Biochemist: The target is a cupin type-2 domain-containing protein from leotiomyceta: MPESTIIEGSSNGGNTTSQPTATFTGNVYVDLIHKDDQAAIANVTFTPCARTHWHTHGQGQFLKVVAGAGWICDKGSQPRRIKTGDVIWAPAGTTHWHGADDGSILTHLVVGLGNTTWHDAVTDEEYGNKQ

The starting antibody Fv is: VH: EVKLEESGGGLVQPGGSMKLSCVASGITFSDYHMSWVRQSPEKGLEWVAEIRTKSNDYATHYAASVKGRFTISRDDSKSSVYLQMNNLRPEDTGIYYCTTTKQDYNYFLYWGQGTSLTVSS VL: DIVLTQSPASLAVSLGQRATISCRASESEADLFSNNFNWFQQRPGQPPKLLIYATYKLASGVPARFSGSGSGTDFSLNIHPMEEDDTAMYFCQQQAGPRRTFGGGTKLEIK

A model of the two together, with the target as the first chain:
């Protein structure tokens, strides 16, 4: 019988903070909370100007901004500002990037569903379009 | 039955050029990212280049060792992927495999039998 | 690029026993939404064949005596029980962003 799991906020599910470099630009810190075949749950903190590479979530992605401000950009569209309290739902197959503003950190909770396909880094020119 | 058939390998002198081809059958080719992976006794397996599907704008990616010298391309109407190799060096010698990743997956599933490239004087 | 270091380079295992092959990555890929660690088998004169994807998932047609495990920087391929047909080279492989790297390979044979 499957059961619900309670993960204490202060423990980060027993995980230490990581700093991935292969799929992010700038300094980004990940506090993994939970990961299984269906979903990954984490808090992610971006330093100013830091951002994800372009990526696609096979079954969608939920974001909740818990601190600071930043940007999200769907492929083919202009960047849109996101800030503390905002909730973002990216449907299955959405290709986008997200990250911190040049004047703020960004921390968000993420729930990623399904596989992630990573694409190229977001260039400084592409990031600059946020203006 | 899925089949990938490479061709175009052979002997070439340093500084020369060669174009490899790979024809796929038994799959819906337009759903697959296509890659070249090479193998030599000294370096083992080495991913060389990728070209993604039309829905990914045919984006290309290259290993640092070949960037600027090799160009990957595809023709979905012919179920074919190509590797144009310029300014060849002895270290490019090896067996070149054509291989696939189905869109949204992160593993090489189908492989060809390979075509041999020798770069020497 | 992430460098993958396989060990041992060569391994001889008695029929029916357990073979374990290790692969260490030079960096942890803490990608929240992907699991990009794979294992390949290559018999002499043949192309590589996918065995394990996403660290532990068996590719279609691969028998249950193969298993994979690991996280962070440390990954393993386990074969139990060892059979004659398992004599081959084995390669780990990881994808970080669009780039892929392979381990140096492990030659596995019957003792």

Structural biologist: All structures and binding effects here are computed predictions, with no experimental measurements behind them.

Biochemist: Numbering sequentially along the binder's heavy (H:) and light (L:) chains, the first step puts glutamate in place of H:Asp104 and asparagine in place of L:Ser34. What happens?

Structural biologist: Predicted affinity increases greatly, making this the reference on which we build. In CDR-L1, L:Asn34 keeps serine's backbone hydrogen bond to target Lys35, but also rests against target Thr116 and bonds to its backbone. In CDR-H3, either acid only grazes the target. Asparagine seems the likelier contributor, though the pairing leaves that open.

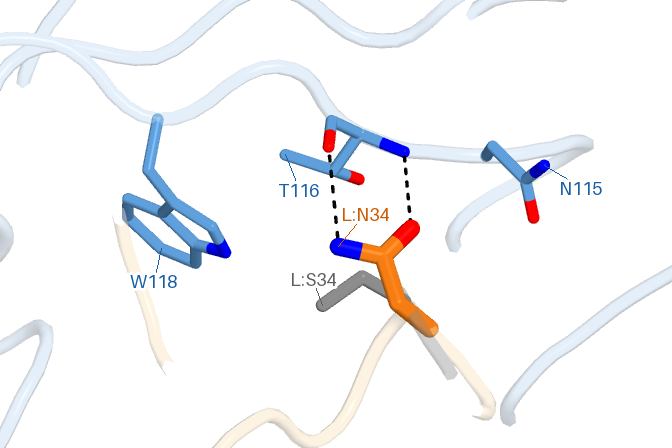
Asparagine (orange) in place of L:Ser34 (gray), with target Asn115, Thr116 and Trp118 in blue. The close-ups each come from a single predicted structure, whose polar contacts are dashed; the text goes by what most predictions agree on, which may be fewer bonds.

Biochemist: What about serine in place of H:Arg52?

Structural biologist: It scores below the reference. This CDR-H2 arginine hydrogen-bonds to the target's His119 and Trp118 backbone, which serine is probably too short to reach. New contacts from H:Asn56 and H:Gln103 apparently do not compensate.

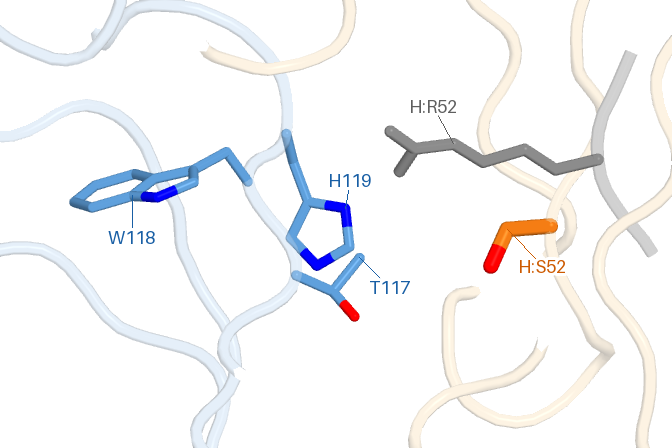
Serine in place of H:Arg52, near target Thr117, Trp118 and His119.

Biochemist: And valine in place of L:Leu32, with aspartate in place of L:Asn34?

Structural biologist: That is a far poorer predicted binder. In the reference, the leucine lies against target Val30, Ala40 and Ala42, and the asparagine bonds to target Thr116. The variant cannot be placed reliably, so its contacts are unknown.

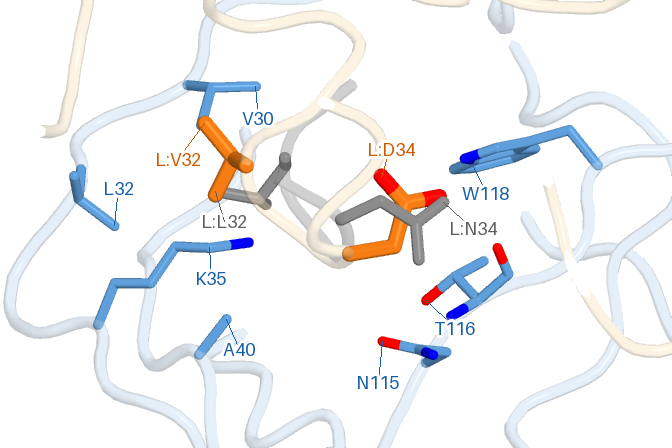
Valine and aspartate in place of L:Leu32 and L:Asn34, near target Val30, Lys35 and Thr116.

Biochemist: How does arginine in place of L:Phe33 fare, alongside tyrosine in place of L:Asn34?

Structural biologist: Predicted affinity decreases sharply. The CDR-L1 phenylalanine nestles among target His57, Val110, Gly112, Thr116 and Trp118. Burying a charge there could be costly, as could enlarging its neighbor, but no dependable binding geometry emerges to support either idea.

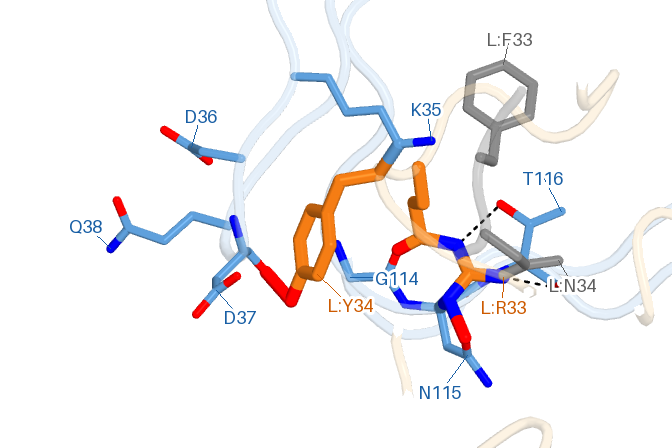
Arginine and tyrosine in place of L:Phe33 and L:Asn34, near target Lys35, Asp37 and Thr116.

Biochemist: Next comes glutamate in place of L:Ser28, with serine in place of L:Ala96.

Structural biologist: The pair scores far below the reference. In CDR-L1, glutamate turns a glancing contact with target Ser18 into a hydrogen bond. In CDR-L3, serine skims target Ala22 and Thr23 just as alanine does. These contacts do not explain the drop.

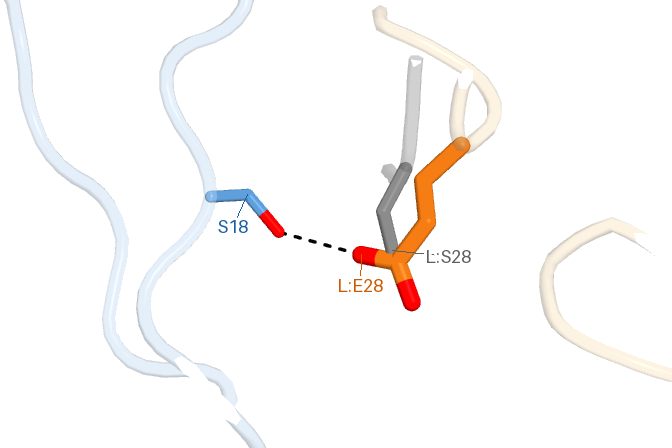
Glutamate in place of L:Ser28, beside target Ser18.

Biochemist: What follows from lysine in place of L:Asp31 and histidine in place of L:Phe33?

Structural biologist: Together they are predicted to be very harmful. The aspartate hydrogen-bonds to target Trp118, which the phenylalanine also touches. Reversing a charge and making the ring more polar may unsettle this patch, but the modelled complex is too uncertain to tell.

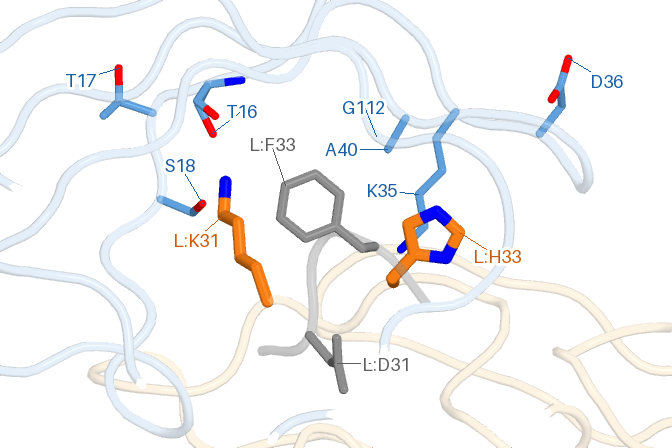
Lysine and histidine in place of L:Asp31 and L:Phe33, overlaid on the earlier pose near target Ser18, Lys35 and Gly112.

Biochemist: And tryptophan in place of L:Leu32?

Structural biologist: It is a poorer predicted binder. Tryptophan retains leucine's contacts and also reaches target Phe24, Val44 and Val110. Accommodating the large ring may strain the loop, so touching more surface need not mean fitting better.

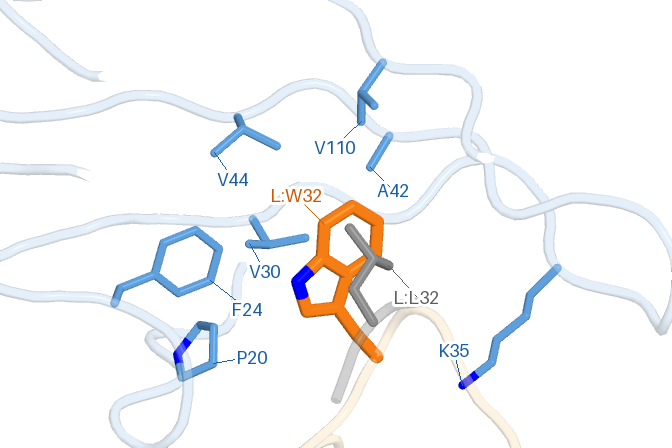
Tryptophan in place of L:Leu32, among target Phe24, Val30, Val44 and Val110.

Biochemist: What does tyrosine in place of L:Lys57 do?

Structural biologist: Predicted affinity decreases steeply. This CDR-L2 lysine forms a salt bridge with target Asp37, whereas tyrosine offers a neutral hydrogen bond. That suggests the positive charge matters.

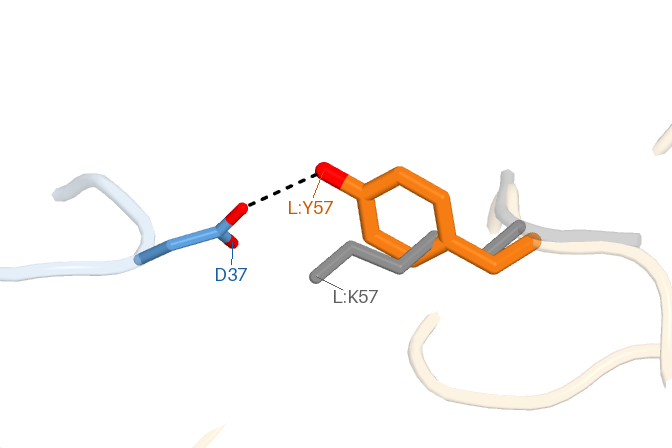
Tyrosine in place of L:Lys57, beside target Asp37.

Biochemist: How about alanine in place of L:Glu29?

Structural biologist: The mutation is predicted to be harmful. The CDR-L1 glutamate pairs with target Lys35, while alanine makes no lasting contact. Losing that salt bridge is a plausible cause.

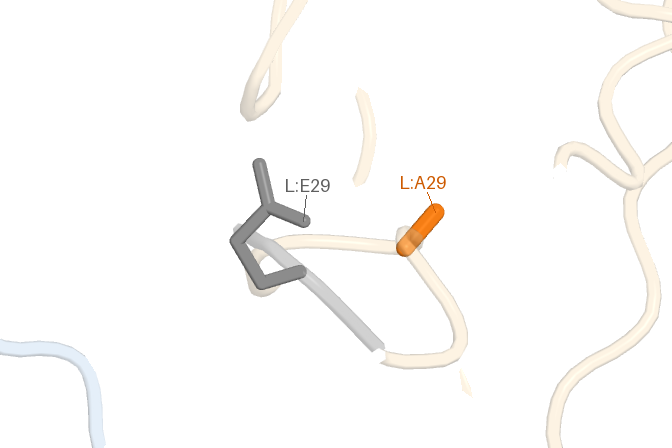
Alanine in place of L:Glu29, with the old binder overlaid on the new pose.

Biochemist: And leucine in place of L:Glu29, plus tyrosine in place of L:Phe33?

Structural biologist: This step scores far below the reference. Tyrosine stays in phenylalanine's pocket and adds a hydrogen bond to target Gln61, but leucine gives up the salt bridge. Either the lost charge or a poorly tolerated hydroxyl could be responsible.

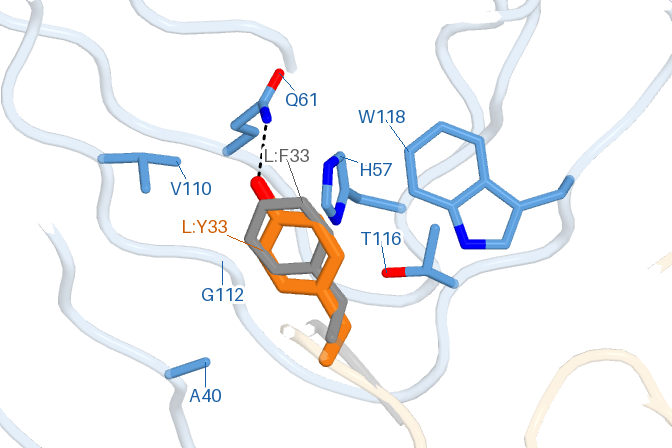
Tyrosine in place of L:Phe33, among target His57, Gln61, Val110 and Trp118.

Biochemist: What happens with threonine in place of L:Asp31?

Structural biologist: Predicted affinity increases, and this becomes the reference. Threonine keeps the backbone bond to target Lys35 but loses the bond to target Trp118. Meanwhile, L:Glu29 gains hydrogen bonds to target Thr23. Removing a nearby negative charge may let the loop settle differently, so the benefit could be indirect.

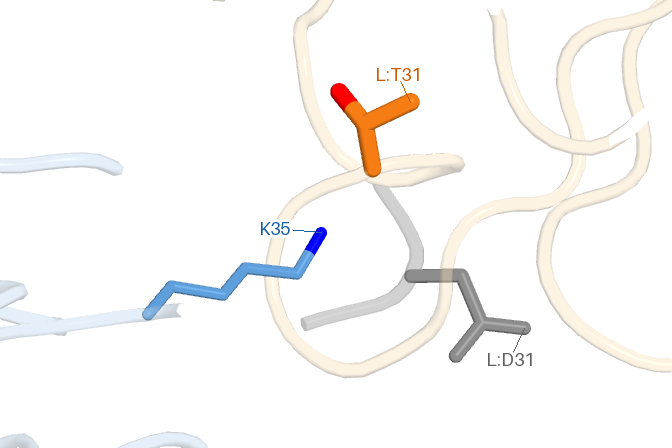
Threonine in place of L:Asp31 near target Lys35, with the old binder overlaid on the new pose.

Biochemist: From there, what about asparagine in place of H:Asp57 and leucine in place of L:Thr31?

Structural biologist: The result is a much poorer predicted binder. Neutralizing the CDR-H2 aspartate removes its salt bridge with target Lys75. Leucine preserves the backbone bond to target Lys35, yet H:Arg52 and L:Glu29 lose bonds to the target's backbone. Neither mutation can be blamed alone.

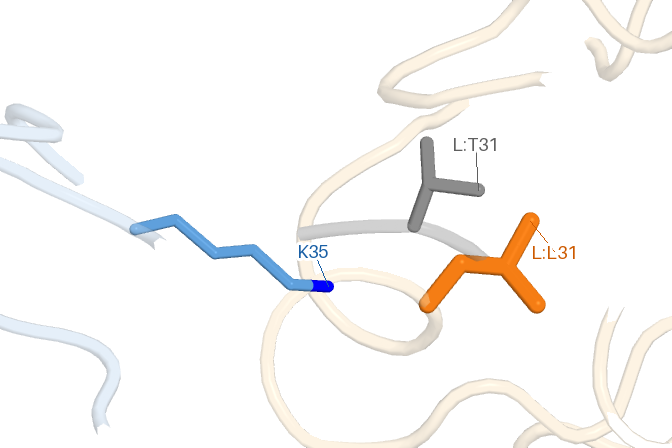
Leucine in place of L:Thr31, beside target Lys35.

Biochemist: And aspartate in place of L:Glu29, with proline in place of L:Ala30?

Structural biologist: They are predicted to be strongly harmful. Glutamate hydrogen-bonds along the backbone of target Thr21, Ala22 and Thr23; of these, the shorter aspartate holds only Ala22. Like alanine, proline makes no persistent contact, though it might restrict the loop's shape.

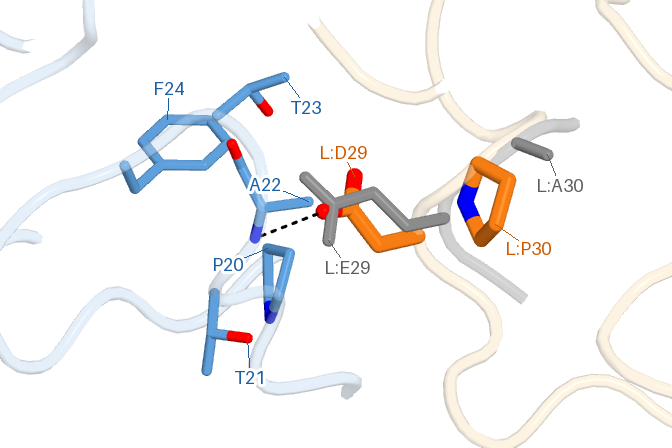
Aspartate and proline in place of L:Glu29 and L:Ala30, beside target Pro20 through Phe24.

Biochemist: How does leucine in place of H:Arg52 compare?

Structural biologist: It scores below the reference. Leucine merely brushes target Thr117 and His119, and H:His61 loses its bond to target Asp120, although contacts appear elsewhere. As with serine, arginine's long reach and hydrogen bonding seem to be missed.

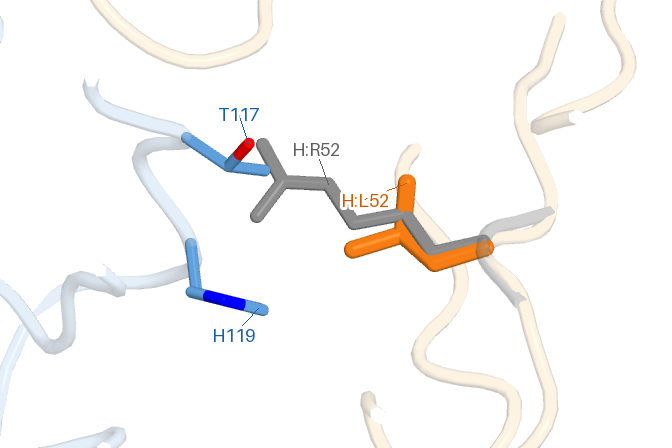
Leucine in place of H:Arg52 near target Thr117 and His119, with the old binder overlaid on the new pose.

Biochemist: What about aspartate in place of L:Asn34 by itself?

Structural biologist: Predicted affinity decreases greatly. Aspartate still touches target Thr116 but no longer bonds to its backbone. Asparagine's amide can donate a hydrogen bond, whereas a carboxylate cannot and may be repelled by a backbone carbonyl. This could also contribute to the earlier result with valine in place of L:Leu32.

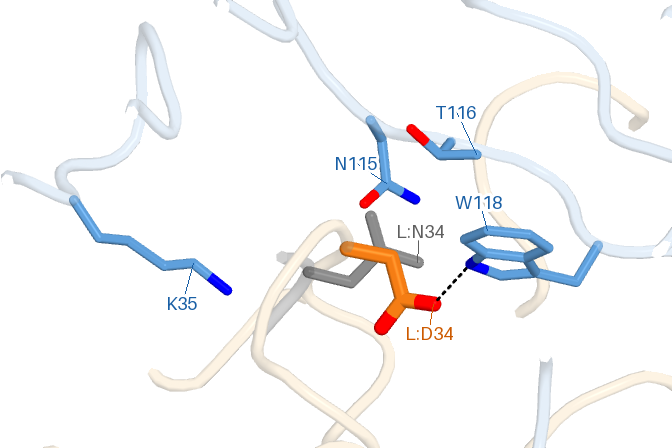
Aspartate in place of L:Asn34, near target Lys35, Asn115, Thr116 and Trp118.

Biochemist: Which design comes out best overall?

Structural biologist: The one carrying H:Glu104, L:Thr31 and L:Asn34, which scores far above the start and has a confidently predicted interface: VH: EVKLEESGGGLVQPGGSMKLSCVASGITFSDYHMSWVRQSPEKGLEWVAEIRTKSNDYATHYAASVKGRFTISRDDSKSSVYLQMNNLRPEDTGIYYCTTTKQEYNYFLYWGQGTSLTVSS VL: DIVLTQSPASLAVSLGQRATISCRASESEATLFNNNFNWFQQRPGQPPKLLIYATYKLASGVPARFSGSGSGTDFSLNIHPMEEDDTAMYFCQQQAGPRRTFGGGTKLEIK

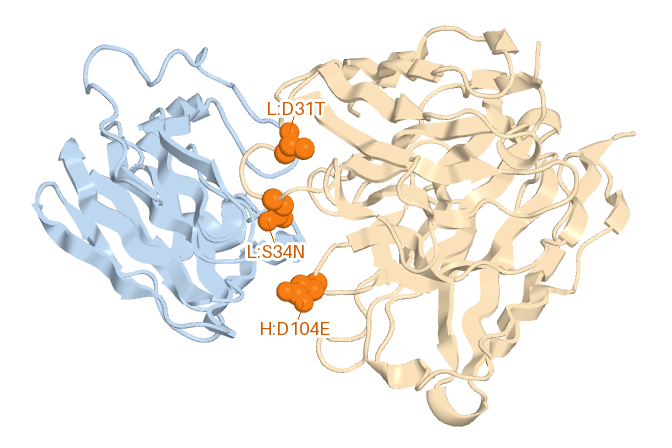
The final complex, with the target pale blue, the binder pale orange and the changed side chains as orange spheres.

Biochemist: So what does this target want from a binder?

Structural biologist: The predictions favor an interface centered on CDR-L1. That means a long acidic side chain at L:Glu29 to reach the target's Thr21 to Thr23 loop, a small neutral one at L:Thr31, and a hydrogen-bond donor at L:Asn34 for target Thr116. Between them, L:Leu32 and L:Phe33 supply nonpolar packing, in the final model around target Pro20, Phe24 and Val30.

Around that loop, they favor complementary charges, with L:Lys57 facing target Asp37 and probably H:Asp57 facing target Lys75, plus hydrogen bonds from H:Arg52 to target Trp118 and His119. They disfavor aspartate in place of L:Asn34, tryptophan in place of L:Leu32, and neutral replacements for H:Arg52, L:Glu29 or L:Lys57. More polar substitutes for L:Phe33 and shortening L:Glu29 to aspartate also look unfavorable, though that evidence comes only from paired mutations.